# Varying a minibinder against DNA polymerase III subunit chi

The binder covers a surface of DNA polymerase III subunit chi formed mainly by helices and their adjoining loops, with a small contribution from strands. Aromatic and aliphatic side chains lie there among serines, glutamines and charged residues.

Target sequence: MTQINFYNLQQDTEQMRKLFACRLTEKALSLGHRVCLFAGSEAIASEIDALLWSFSSTSFIPHAIVAANGTSAEDVSIAVSTLPRDATDVVINLTSDALDNVEGIARVNEIIIQEPEALEQARARYRHYQQAGVKPEMIKL

Starting sequence of the 65-residue minibinder: QSYSELFSENPQKELLALMDDLIARYKSGSISEEKFDKAWDILMEEAYYLFDEEEAEELKKKKYN

The two are predicted to dock like this:
């Protein structure tokens, strides 16, 4: 059963949302999980790729940007417009839309910032998961 | 292990640590100048939000050290 977590940050910038996504990736990888960061655009994918280099001064986070319907040998992937075909333990959703189909995903991590348009989009994603019968959990930070 | 351990109550301290890590990777040759510049600009945008202007301008100077 897919677990959906909404991390409700106190911050209100997209920069913090991206930094938190990188922190979630680092933690999930340390726990032995395969992670996909679902970027939604080439621009966001490029920003996430660059930011992952700032995490781990003693080692780097091996990662790859994956083309549509592609696969990756790395435990961390960045997907642009479609999720990879390989089994994925954790998906971090950086798009404005809910995932249409979460079957085969153990965990979906959603990130909320206190910016009005982002809050409205997050409410829509939360409602989408509820209507699909998947109980989201709100994690207040 | 719980994900609640991911955040300190001090986002300024976390941002400073990330900036120091990024500089160290650049000086070691681990990342390209292009990726360093992109990541640095993102961290600086957040620095202007978290710090006052004088502090953020001082942090900006770290890029060239």
């Amino acid at each position: 059963m897919t677990q959906i977590n909404f991390y409700n940050l106190q911050q209100d910038t997209e920069q913090m949302r991206k930094l938190f996504a990188c922190r979630l990736t680092e933690k999930a990888l340390s726990l032995g999980h395969r992670v996909c960061l679902f970027a939604g655009s080439e621009a966001i994918a490029s920003e996430i790729d660059a930011l992952l280099w700032s995490f781990s001064s003693t080692s780097f986070i091996p990662h790859a940007i994956v083309a549509a319907n592609g696969t990756s040998a790395e435990d961390v992937s960045i997907a642009v417009s479609t999720l990879p075909r390989d089994a994925t333990d954790v998906v971090i959703n950086l798009t404005s839309d809910a995932l249409d189909n979460v079957e085969g995903i153990a965990r979906v991590n959603e990130i909320i910032i206190q910016e009005p348009e982002a809050l409205e989009q997050a409410r829509a994603r939360y409602r989408h998961y509820q209507q699909a019968g998947v109980k989201p959990e709100m994690i207040k930070l | 292990q719980s994900y609640s351990e991911l955040f300190s109550e001090n986002p300024q301290k976390e941002l400073l640590a990330l900036m120091d890590d990024l500089i160290a990777r650049y000086k070691s040759g681990s990342i390209s100048e292009e990726k360093f510049d992109k990541a640095w600009d993102i961290l600086m945008e957040e620095a202007y939000y978290l710090f006052d202007e004088e502090e953020a301008e001082e942090l900006k100077k770290k890029k060239y050290n």

All structures and outcomes here come from a computational model's assessment of the interface, and none is measured in the laboratory. Each round alters the parent sequence, meaning the best design so far, and is compared with it. Residues belong to the binder unless identified as the target's.

## Round 1: K38I

The substitution K38I, in helix 2, is predicted to diminish binding. The model cannot place either the starting design or this variant reliably on the target, so contacts offer no explanation. K38 stays.

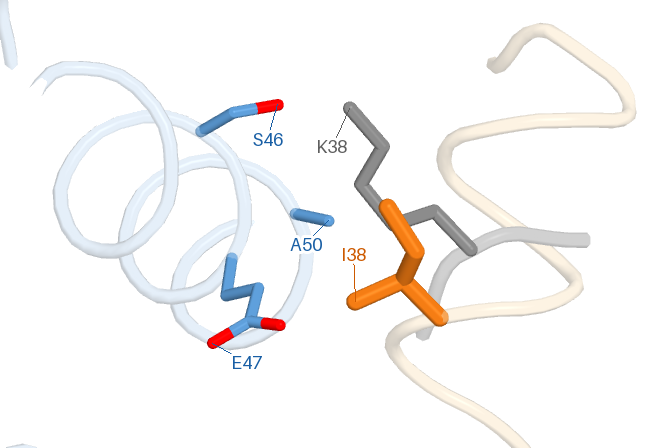
K38I near target S46, E47 and A50, with the old side chain in gray, the new one in orange and target residues in blue. Here and below, any dashes link polar atoms that lie close in one sampled model; the text follows the consensus of the predictions, so the two can differ.

## Round 2: R25Y

With R25Y in helix 1, predicted affinity falls. An aromatic ring replaces a flexible, positive side chain, but the binding geometry is uncertain for both. The parent sequence is unchanged.

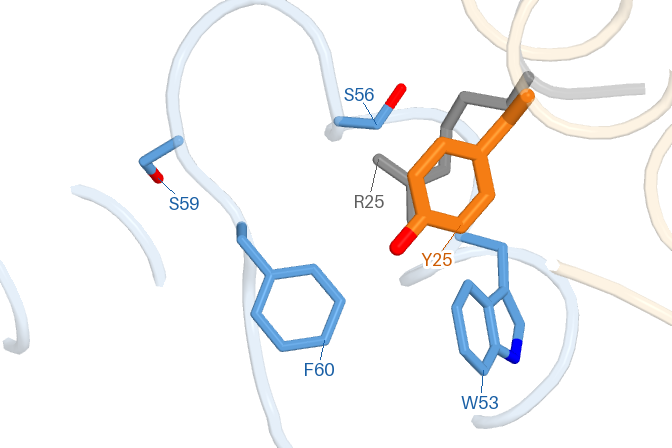
R25Y with target W53, S56, S59 and F60.

## Round 3: E46Q

E46Q, in helix 2, is predicted to be deleterious. It removes a negative charge while preserving side-chain size. The complex remains too poorly defined to suggest a cause, and the variant is set aside.

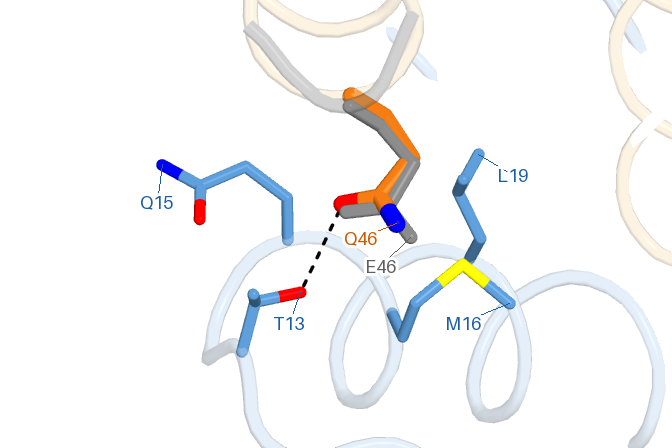
E46Q with target T13, Q15, M16 and L19.

## Round 4: F7W and I31W

A variant carrying two loop substitutions, F7W and I31W, is less likely to bind, by the model. Both add bulk, but their effects cannot be separated, and no dependable binding mode emerges. Neither is kept.

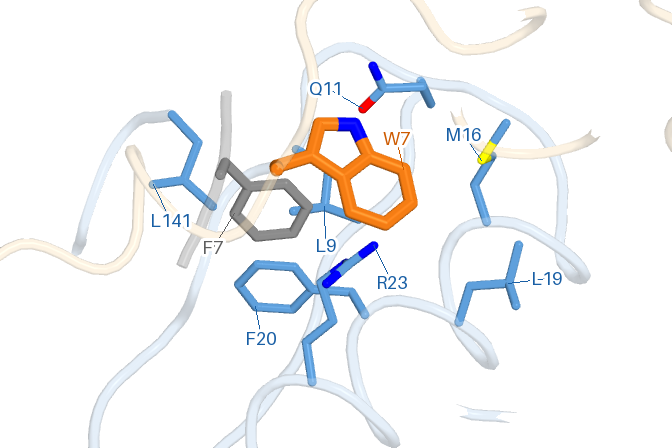
F7W with target residues including M16, F20 and L141.

## Round 5: L18R and Y49D

Pairing L18R in helix 1 with Y49D in helix 2 weakens predicted binding. Each puts a charge in place of a largely hydrophobic side chain. With the binder's placement still uncertain, neither can be singled out, and both are dropped.

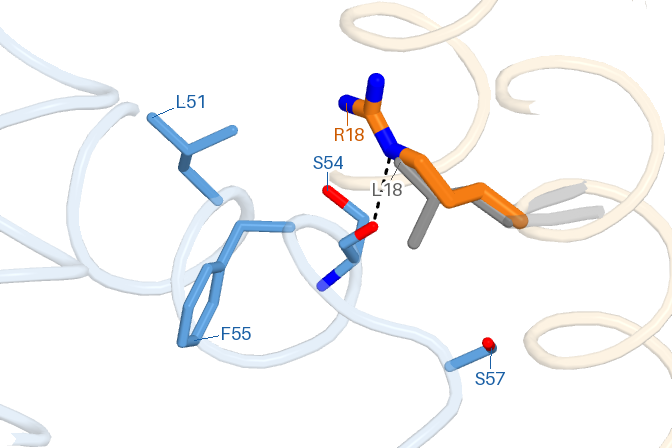
L18R with target L51, S54, F55 and S57, the old binder superimposed on the new pose.

## Round 6: R25L

Predicted affinity falls with R25L. Exchanging the charge on helix 1 for an aliphatic group leaves the docking unresolved, so R25 remains.

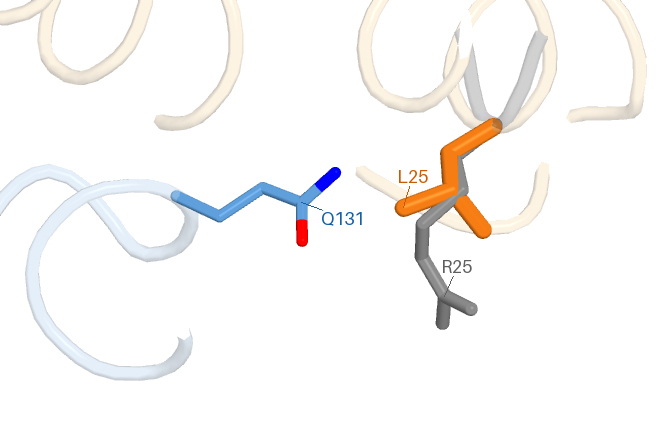
R25L with target Q131, the old binder superimposed on the new pose.

## Round 7: R25I

R25I is predicted to diminish binding. Like leucine, the beta-branched isoleucine yields no trustworthy interface to interpret, and the starting design remains the parent sequence.

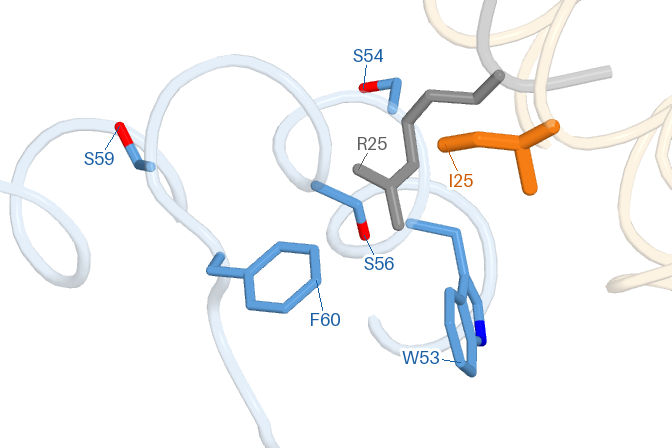
R25I with target W53, S54, S56, S59 and F60.

## Round 8: R25H

R25H is predicted to boost binding. The model now places the binder with confidence: H25 rests against target W53 and forms a hydrogen bond with target S56.

A compact, polar ring plausibly suits this junction of target helix and loop. Leucine and isoleucine side chains cannot form hydrogen bonds, while tyrosine and arginine carry their polar groups farther out. H25 enters the parent sequence.

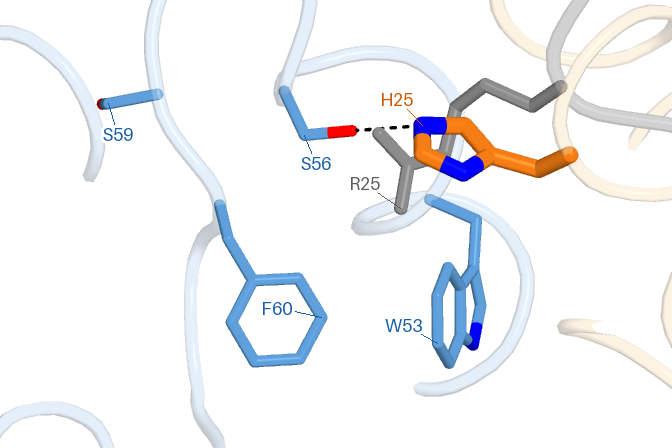
R25H with target W53, S56, S59 and F60.

## Round 9: K35R

Predicted binding is much weaker with K35R in helix 2. K35 forms a salt bridge with target D49 and lies against target A50, whereas the arginine variant can no longer be docked reliably. Since the charge is conserved, the size or geometry of the guanidinium group may be responsible. K35 is retained.

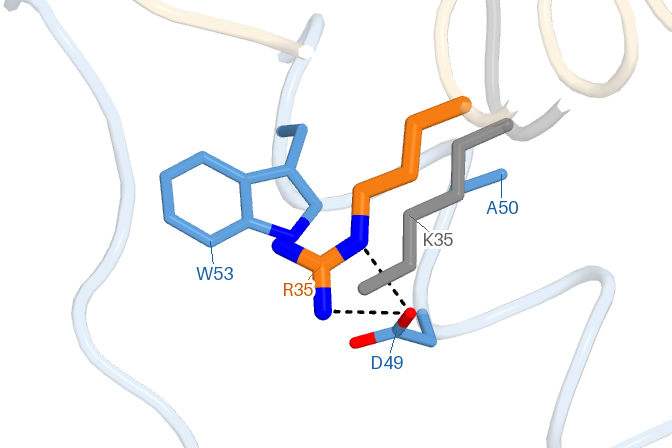
K35R with target D49, A50 and W53.

## Round 10: D21R and E46Q

With D21R in helix 1 and E46Q in helix 2, predicted affinity rises sharply. D21 touches and hydrogen-bonds to target S57. The longer R21 still touches that serine, but also lies against target S54 and hydrogen-bonds to its backbone.

E46 contacts only target L19, while Q46 adds target Q15 and M16 and a hydrogen bond to target T13. A neutral amide may settle more easily than a carboxylate on this partly hydrophobic patch. Elsewhere, K38 gains contact with target S46.

Both substitutions are carried forward, and the credit belongs to the pair. E46Q alone is predicted to be deleterious in round 3, but that parent sequence lacks H25, so the comparison does not isolate D21R.

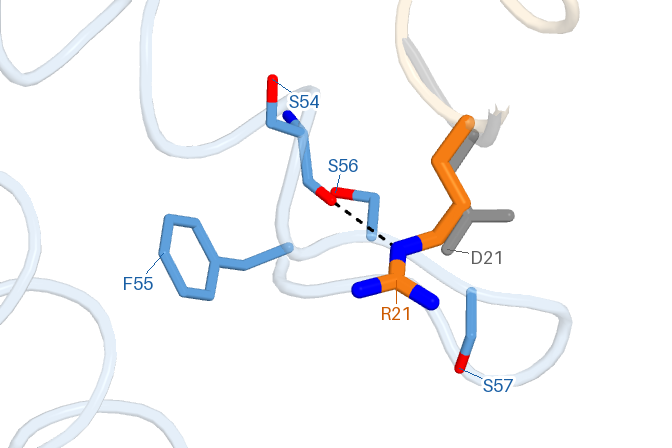
D21R with target S54, F55, S56 and S57.

## Round 11: H25R

The reversion H25R is predicted to be deleterious. H25 meets target W53 and hydrogen-bonds to the backbone of target S56. Arginine keeps both interactions, touches target S59 and adds hydrogen bonds to the backbone of target W53 and S59.

The contacts alone therefore do not explain the loss. The cost of immobilizing and desolvating a long, charged side chain may outweigh the extra bonds. H25 stays.

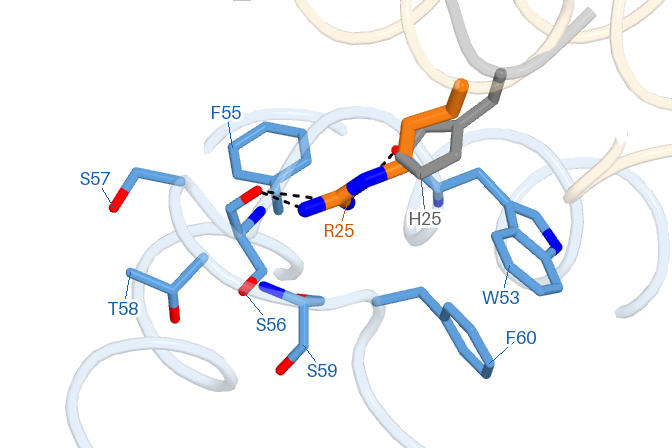
H25R with target residues including W53, S56 and S59.

## Round 12: K38I

K38I is predicted to be beneficial in this parent sequence. K38 hydrogen-bonds to target S46 and lies along target S46, E47 and A50. Isoleucine gives up the bond but remains against the latter two, where a compact hydrophobic group may better cover the alanine methyl and the glutamate's methylenes. I38 is adopted.

The same substitution has the opposite outcome in round 1, suggesting that its value depends on an interface already established by other residues.

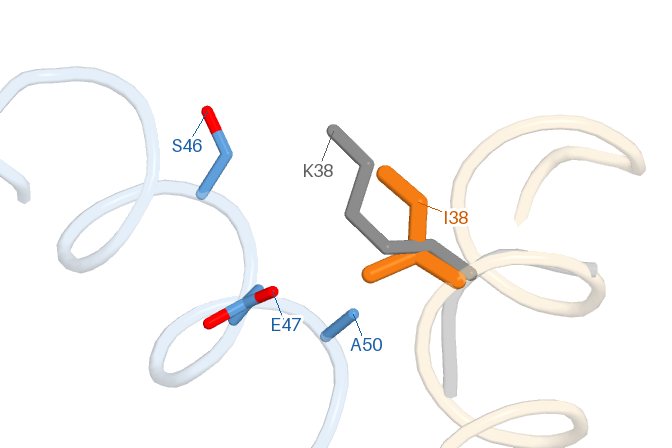
K38I with target S46, E47 and A50.

## Round 13: I31Y

The loop substitution I31Y makes the design far less likely to bind, by the model. Both side chains touch target W53, and the differences appear elsewhere. R21 and H25 gain hydrogen bonds to the backbone of target F55 and W53, respectively, and L22 meets target S54. However, L6 leaves target F20, and L18 loses both its packing and its backbone hydrogen bond with target S54.

The larger ring may shift the binder at the expense of more useful contacts. I31 is kept.

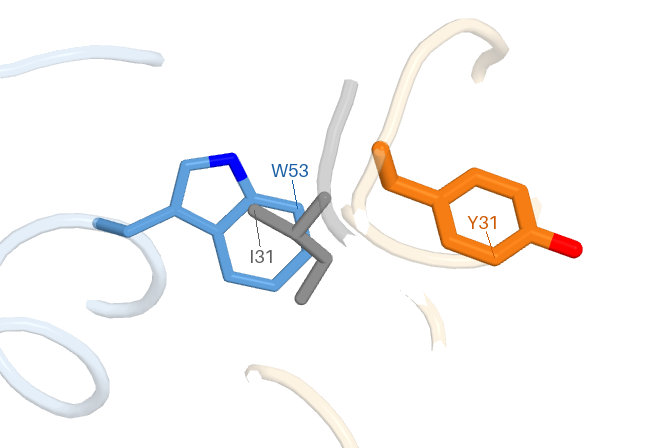
I31Y with target W53.

## Round 14: E45N

E45N, in helix 2, is predicted to be roughly neutral. E45 rests against target Q15 and hydrogen-bonds to it through its own backbone, while the shorter asparagine only grazes it. These interactions apparently contribute little, and the parent sequence keeps E45.

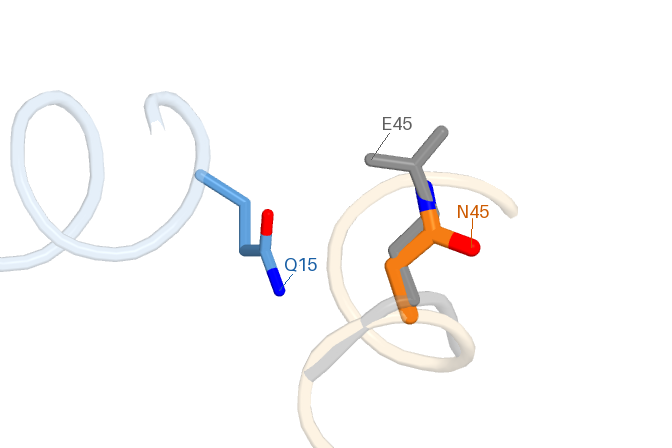
E45N with target Q15.

## Round 15: F7L

Predicted binding is stronger with the loop substitution F7L. F7 contacts target M16, F20 and L141, of which leucine keeps only the last. Meanwhile, H25 gains a hydrogen bond to the backbone of target W53. The reduced local packing does not explain the gain, though a smaller residue may let the binder seat better overall. L7 is carried forward.

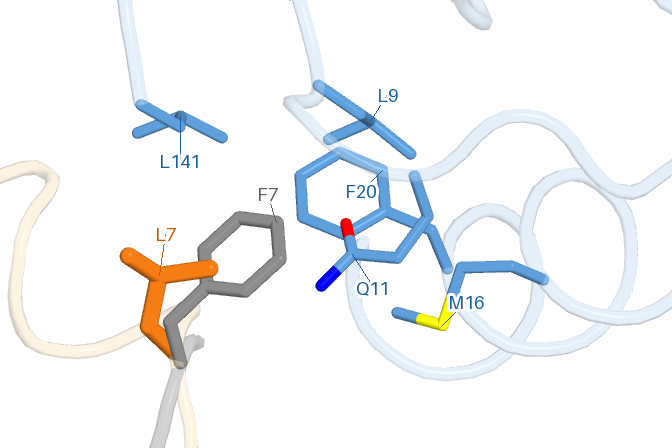
F7L with target L9, Q11, M16, F20 and L141.

## Round 16: L18I

With L18I in helix 1, predicted affinity falls. L18 lies against target S54 and F55, and its backbone hydrogen-bonds to that serine. Isoleucine retains only target F55, and K35 loses contact with target A50. Branching closer to the backbone may disturb the fit of the helix, so L18 remains.

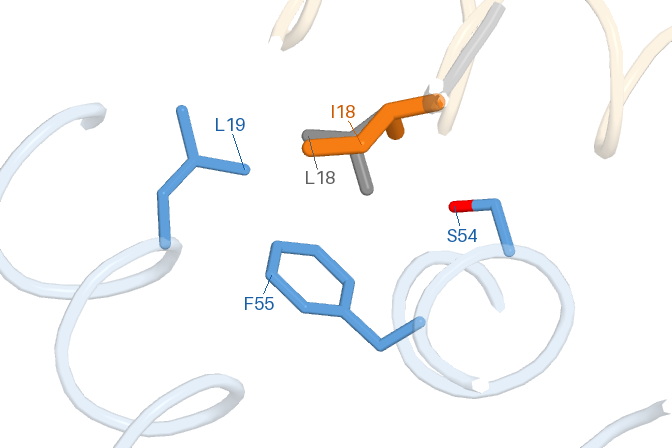
L18I with target L19, S54 and F55.

## The final design

The best design is the variant from round 15, which differs from the start by F7L, D21R, R25H, K38I and E46Q. Its predicted binding is much stronger than that of the start, and its interface is modelled with confidence.

Final sequence: QSYSELLSENPQKELLALMDRLIAHYKSGSISEEKFDIAWDILMEQAYYLFDEEEAEELKKKKYN

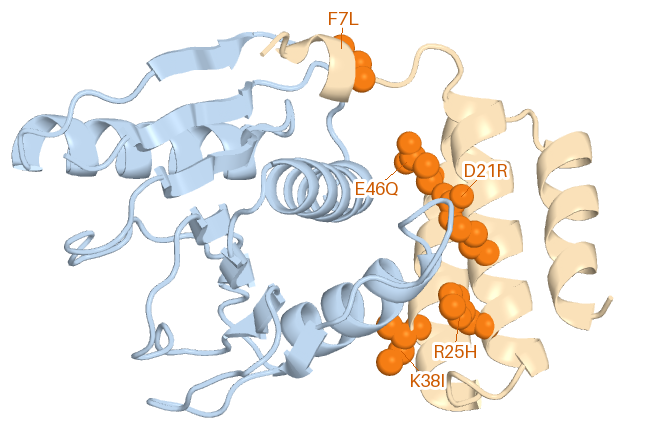
The final complex, with the target in pale blue, the binder in pale orange and side chains that differ from the start as orange spheres.

## What this target wants from a binder

Around target W53 and the neighboring loop, the predictions favor histidine at position 25, isoleucine at 31 and leucine at 18. They also favor arginine at 21, reaching the target backbone, together with a neutral glutamine at 46 beside target Q15 and L19.

Along helix 2, they favor lysine at 35 for the salt bridge to target D49 and, once the interface is established, isoleucine at 38 over target A50. At position 7, leucine against target L141 is preferred to phenylalanine. Other modelled contacts remain untested by substitution: A39, I42 and L43 surround target L51, L6 covers target F20 and L24, and E5 and E14 pair with target K27 and R23, respectively.

The predictions argue against a bulky aromatic at 31, arginine at 25 or 35, and isoleucine at 18. On this surface, side-chain shape appears to matter more than added contacts, and even a conservative substitution can diminish predicted binding.